# Minibinder mutations against the sigma factor CarQ

The target is the RNA polymerase sigma factor CarQ from Planctomycetota.

Target sequence: MASKHDVFAELFSKHQLRLFGYVFGLVRSQADARDIVQQTAITAWQKFDQFDTSTDFFRWTVTIAKYEALRFLTYQRRSAIYFDDELMTQLGEDAAELSNDYVESEFNALSQCLHKLTPTDAKLVECRYELGLGTRQISELLDRTQSSVCNSLKRIRSNLARCIEMQLVREEKS

Starting binder: MSNKEKALKILREIMAKDFTREELLKILKRAMKIARNMNTERAKELVEALEKLEEEFEKGKINEDEAQDEIFALLMQFLFNQ

Folding the sequences together gives this model.
Amino acid sequence: MASKHDVFAELFSKHQLRLFGYVFGLVRSQADARDIVQQTAITAWQKFDQFDTSTDFFRWTVTIAKYEALRFLTYQRRSAIYFDDELMTQLGEDAAELSNDYVESEFNALSQCLHKLTPTDAKLVECRYELGLGTRQISELLDRTQSSVCNSLKRIRSNLARCIEMQLVREEKS
Amino acid sequence: MSNKEKALKILREIMAKDFTREELLKILKRAMKIARNMNTERAKELVEALEKLEEEFEKGKINEDEAQDEIFALLMQFLFNQ
């Protein structure tokens, strides 16, 4: 009689190359795709009791892999942020040369306006402008049409422009 | 005017309206000139990305909306990431 572990191992092994190909298409790095597939295997095993054996195992693991890909990319970006703290210290030293309150006000305004975005718009901004994903990748990862993603990004840019202008006027009056 | 302030000005411009092909090519040249005046590894990466974008845009592989969005994305990443 096959154990639960043996059943999972056989199913995952059967689909592993196909899953790798899917993930590689999303992240375009063999090393990253390998890491994401490995994490997908771990998560899928932990959730295997929840898998409905009457349904498509590959599709089920793809759902997990999309989540793990977003999580991996977000973590990779945040690790770079630790180095940005060192860069911010260096920029502070460079700012003594600049002595321009306008530059600092612009950064503050944009940062404040980014924090006012809805959760949905903030996710798009993160994917497109922080993680650097293309609109096709975003379309696949967030289950939206490419046209919808493009239109939302255009709207977000317009709203940010207006918000920044309003924010800079407010700061000048204070 | 510092190169960082010049880059912020382009970011503001690219957000404000839809740009024509000719306007986008001028924006690309300005952004590359600013980035080339900076001597950081990040600025060199930005120059390379902008050069690749310009080539793809000139060859018609991407349209005006795609180019404008990519310029905005590259400048956002340069100014606020890493």

All structures and binding outcomes here are computed predictions, not laboratory measurements.

## Step 1: D18L

With D18L, predicted affinity decreases. The binder's loop residue D18 forms a salt bridge with target K154. Leucine still rests against that lysine but cannot pair with its charge, which probably explains the drop. The starting design remains the parent, the best design so far.

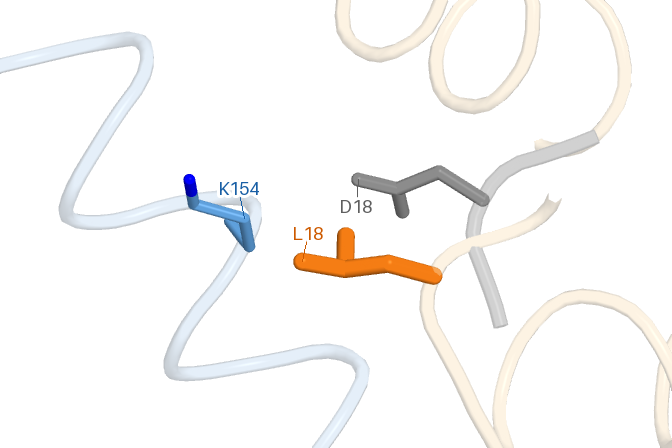
D18L beside target K154, with the old side chain gray, the new one orange and target residues blue. Here and below, any dashes link polar atoms that lie close in one sampled model; only those that persist from model to model count as bonds in the text.

## Step 2: D18S, R42K, D69V and F80I

Computed binding falls steeply with D18S, R42K, D69V and F80I, and the binder's placement becomes uncertain. In the parent, D18 pairs with target K154, D69 with target R128 and R157, and F80 lies against target F107 and L110; R42 has no stable contact. Removing both acids is a plausible cause, but the mutations cannot be judged separately. The set is dropped.

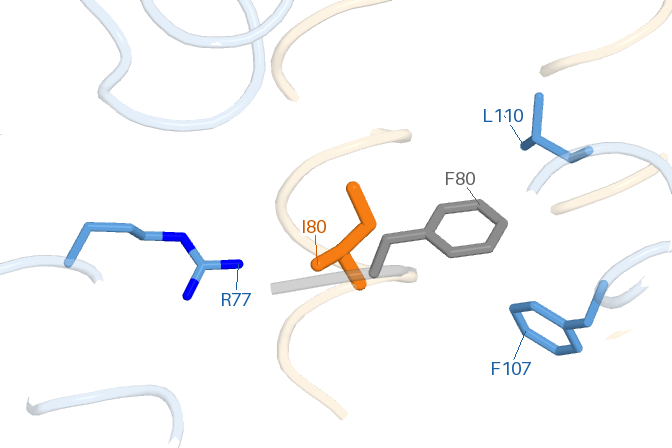
F80I, overlaid on the parent's pose, with target R77, F107 and L110.

## Step 3: L8K, E70D, Q77D and Q82I

Together, L8K, E70D, Q77D and Q82I sharply decrease predicted affinity, leaving no reliable binding mode. L8K puts a charge where helix 1 meets hydrophobic target V103 and F107, and E70D shortens an acid that reaches target R128. Both replaced glutamines only graze the target. Any of these mutations could contribute, and none is kept.

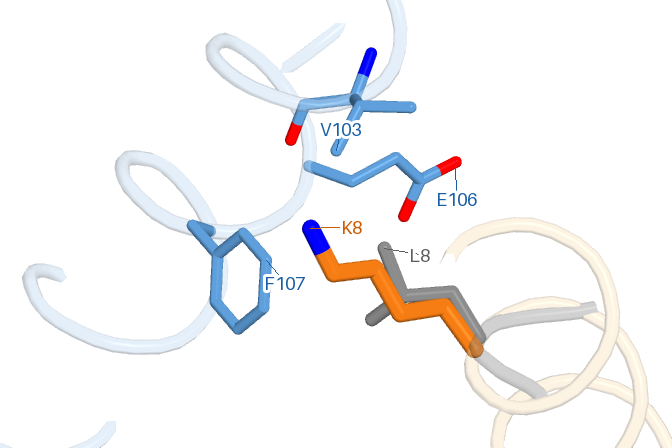
L8K, overlaid on the parent's pose, with target V103, E106 and F107.

## Step 4: Q77F

Q77F sends computed binding far down, and the complex is no longer modelled with confidence. Binder Q77, in helix 4, lightly brushes target R128, Y129, E130 and G132. A bulky ring with no hydrogen-bonding groups may fit poorly there. The parent stays.

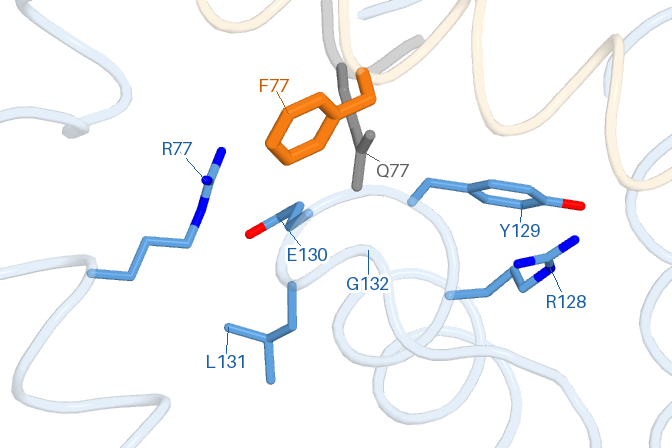
Q77F with target R77 and the stretch from R128 to G132.

## Step 5: R42Y

Predicted affinity decreases greatly with R42Y, and the binder finds no dependable position. R42, in binder helix 3, has no lasting contact with the target, so the contacts do not explain the loss. Arginine is retained.

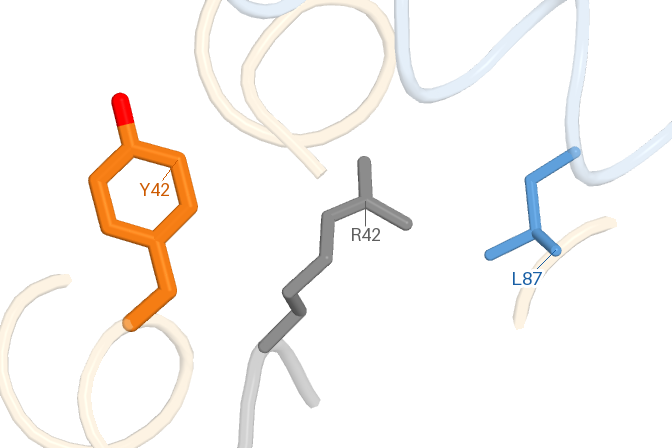
R42Y with target L87.

## Step 6: L79F

L79F increases predicted affinity. Binder L79, in helix 4, just reaches target F107, and the phenylalanine has no consistent contact in this model. Its neighbour F80, however, moves from target F107 and L110 to L114 and E130, while binder M15 gains target R157. The benefit may come from this repacking. The variant becomes the parent.

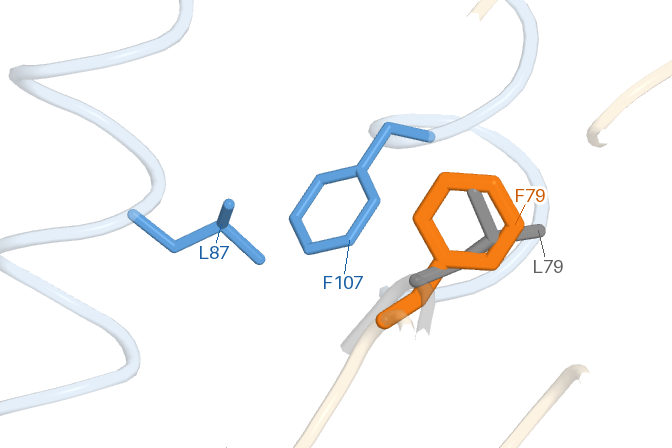
L79F with target L87 and F107.

## Step 7: E5H, K9R, F72L and Q77H

Computed binding goes up with E5H, K9R, F72L and Q77H. In helix 1, H5 rests on target V103, whereas E5 contacted target N100 and Y102, and R9 sits more firmly against Y102 than K9 did. In helix 4, L72 keeps the phenylalanine's contacts with target Y129 and R157. H77 stays against target G132 and adds hydrogen bonds to the backbone of Y129 and E130. Those bonds are a plausible contributor, though no mutation is isolated here. All four are carried forward.

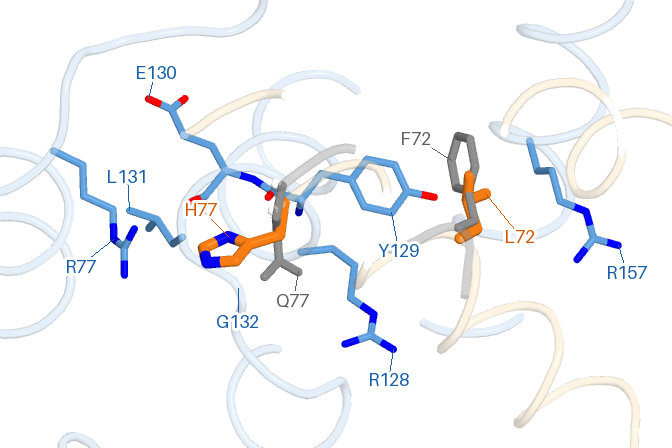
Q77H and F72L with target R77, R128 to G132, and R157.

## Step 8: H77L

After H77L, computed binding goes down. Leucine lies against target Y129, E130 and G132, but the histidine's backbone hydrogen bonds are gone, as is the bond from binder N81 to target R77. This suggests that the site rewards well-placed hydrogen bonding over hydrophobic contact. H77 stays.

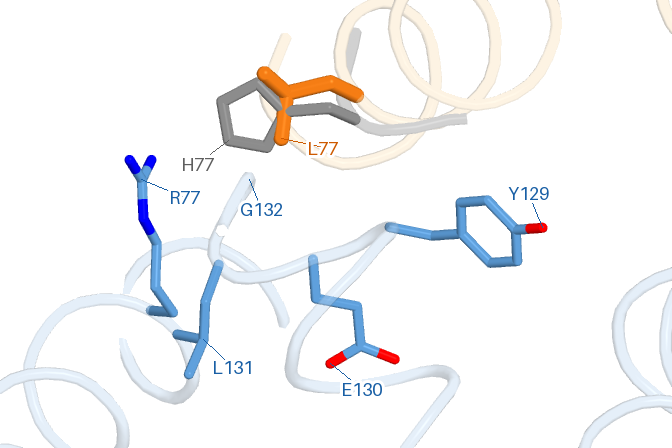
H77L with target R77, Y129, E130, L131 and G132.

## Step 9: I34T

Predicted affinity increases with I34T. Neither side chain at this helix 2 position makes steady contact with the target. Elsewhere, binder R12 gains a salt bridge to target E165, and binder Q68 loses its packing with target R157. Any effect is presumably indirect, and the contacts do not show how it arises. This is the new parent.

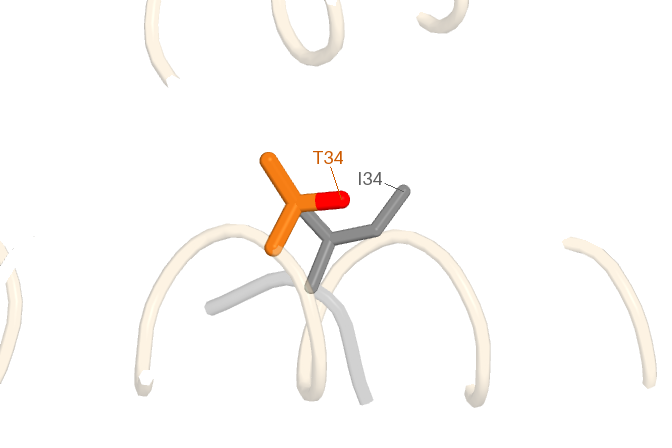
I34T, with no target residue close enough to draw.

## Step 10: L72W

L72W brings a large decrease in predicted affinity. Binder L72 sits against target Y129 and R157; tryptophan keeps R157 but trades Y129 for L153. Further along helix 4, H77, F79 and N81 lose contacts with target G132, F83 and R77, respectively. Since leucine and phenylalanine both fit here, the larger ring probably displaces the helix. L72 is kept.

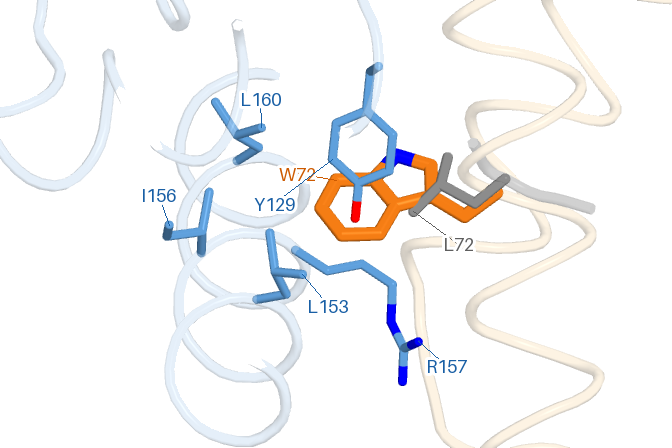
L72W with target Y129, L153, I156, R157 and L160.

## Step 11: F79L

Reverting with F79L makes computed binding drop sharply. In the current parent, F79 nestles among target F83, L87 and F107, while leucine only skims F107. Binder F80 also slips from target I81 and Y129 to L110. Together with step 6, this suggests that the aromatic ring both fills a hydrophobic patch and positions its neighbour. F79 remains.

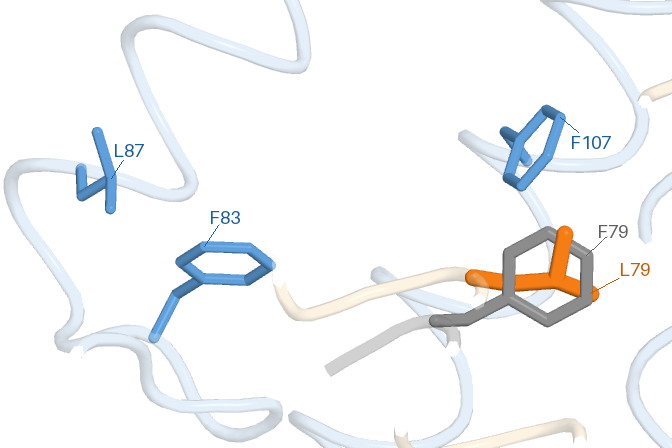
F79L with target F83, L87 and F107.

## Step 12: R9Y

Predicted affinity goes down with R9Y. Binder R9 now lies along target E106 and forms a salt bridge with it, whereas tyrosine holds no stable contact. Binder Q82 also loses target L87. The missing charge pair or a poor fit of the ring could be responsible, and this step cannot distinguish them. The parent is unchanged.

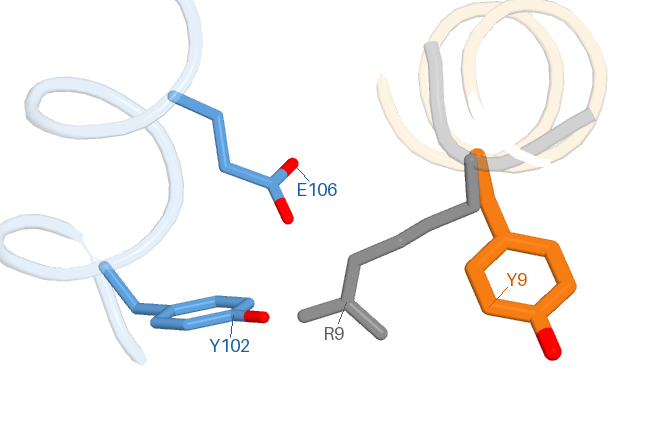
R9Y with target Y102 and E106.

## Step 13: K17A

K17A leaves computed binding about the same. The binder's loop residue K17 has no persistent target contact, and alanine only brushes target R157. Binder M15 gains target I164 while F80 loses target I81. The lysine seems to contribute little, but the mutation offers no gain and is not adopted.

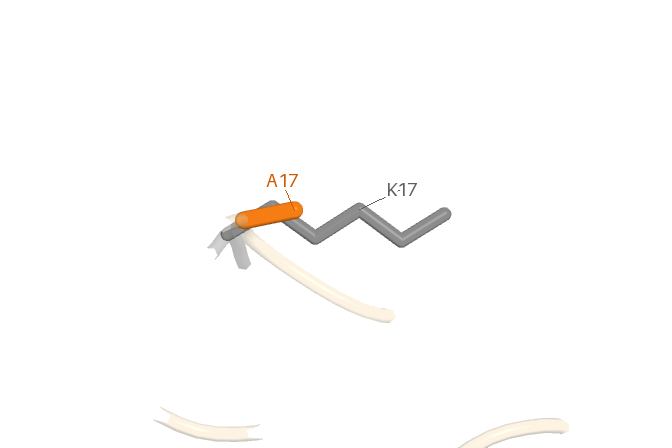
K17A, with no target residue near enough to show.

## Step 14: Q68N

With Q68N, computed binding decreases. Both amides at this helix 4 position make only marginal contact with target R157. Nearby, however, binder D69 loses its salt bridge to target R128, A73 loses contact with that arginine, and H77 leaves target G132. The shorter side chain may alter how the helix sits, at a cost that a new backbone hydrogen bond between binder M15 and R157 does not offset. Q68 is retained.

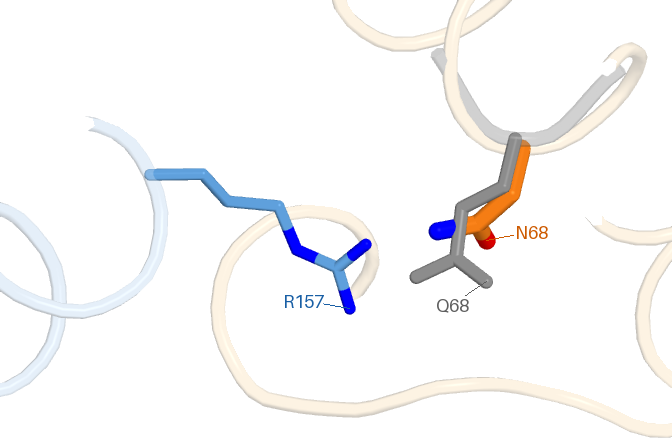
Q68N with target R157.

## Step 15: F80K

Predicted affinity plunges with F80K, and the model cannot place the binder reliably. Binder F80 rests against target I81, Y129 and E130. Lysine probably cannot replace the ring's broad nonpolar surface, even with an acidic residue nearby. The mutation is discarded.

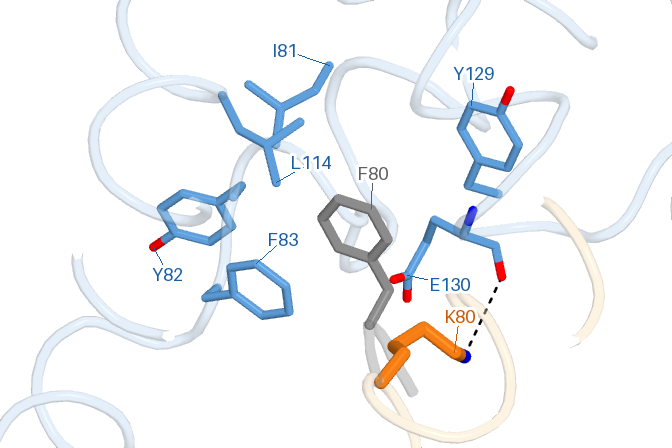
F80K with target I81, Y82, F83, L114, Y129 and E130.

## Step 16: R9L

Computed binding is essentially unchanged by R9L. Leucine gives up the salt bridge with target E106 and hardly reaches that residue. Binder R12 also loses its bridge to target E165, and F79 its contact with target F83. The charge at position 9 therefore appears dispensable, so the R9Y loss more likely reflects something particular to tyrosine. The parent keeps R9.

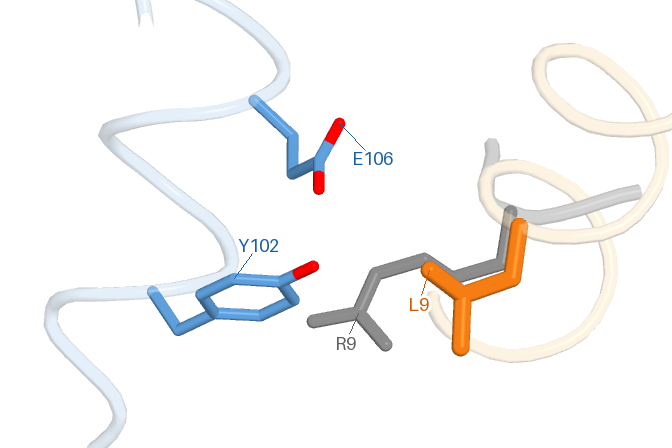
R9L with target Y102 and E106.

## The final design

The best design is the one from step 9, carrying E5H, K9R, I34T, F72L, Q77H and L79F. Its predicted affinity is far higher than that of the starting binder, and its interface is modelled with confidence.

Final binder: MSNKHKALRILREIMAKDFTREELLKILKRAMKTARNMNTERAKELVEALEKLEEEFEKGKINEDEAQDEILALLMHFFFNQ

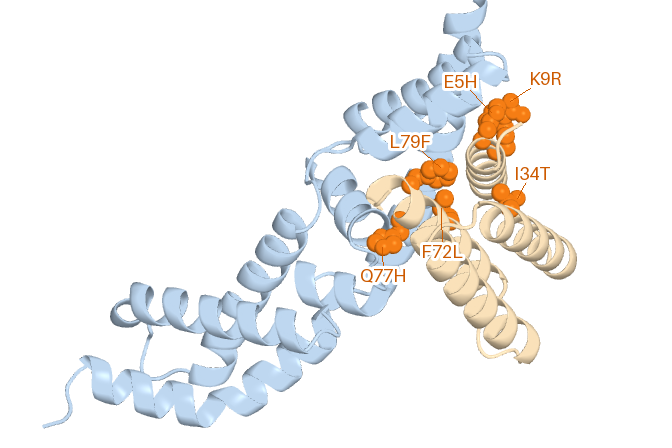
The final complex, with the target pale blue, the binder pale orange and side chains that differ from the start as orange spheres.

## What CarQ wants from a binder

The predictions favor an interface carried by binder helices 1 and 4, with aromatic residues near the end of helix 4. F79, against target F83, L87 and F107, has the clearest support, and F80 covers target I81, Y129 and E130. Position 77 does best with histidine, which hydrogen-bonds to the target backbone at Y129 and E130. Position 72 suits a moderately sized hydrophobic residue against target Y129 and R157.

Acids are favored opposite the target's basic residues: binder D18 pairs with K154 and R157, and binder D69 and E70 with R128, although only D18 is tested alone. In helix 1, L8 and M15 supply hydrophobic contact with target F107 and L160, and R12 pairs with target E106 and E165, but none is tested by itself. Position 9 tolerates arginine or leucine, and position 17 lysine or alanine.

The predictions argue against leucine at binder positions 18 and 79, phenylalanine or leucine at 77, tryptophan at 72, lysine at 80 and tyrosine at 9. Positions with little or no target contact also matter: computed binding favors threonine over isoleucine at 34, arginine over tyrosine at 42 and glutamine over asparagine at 68.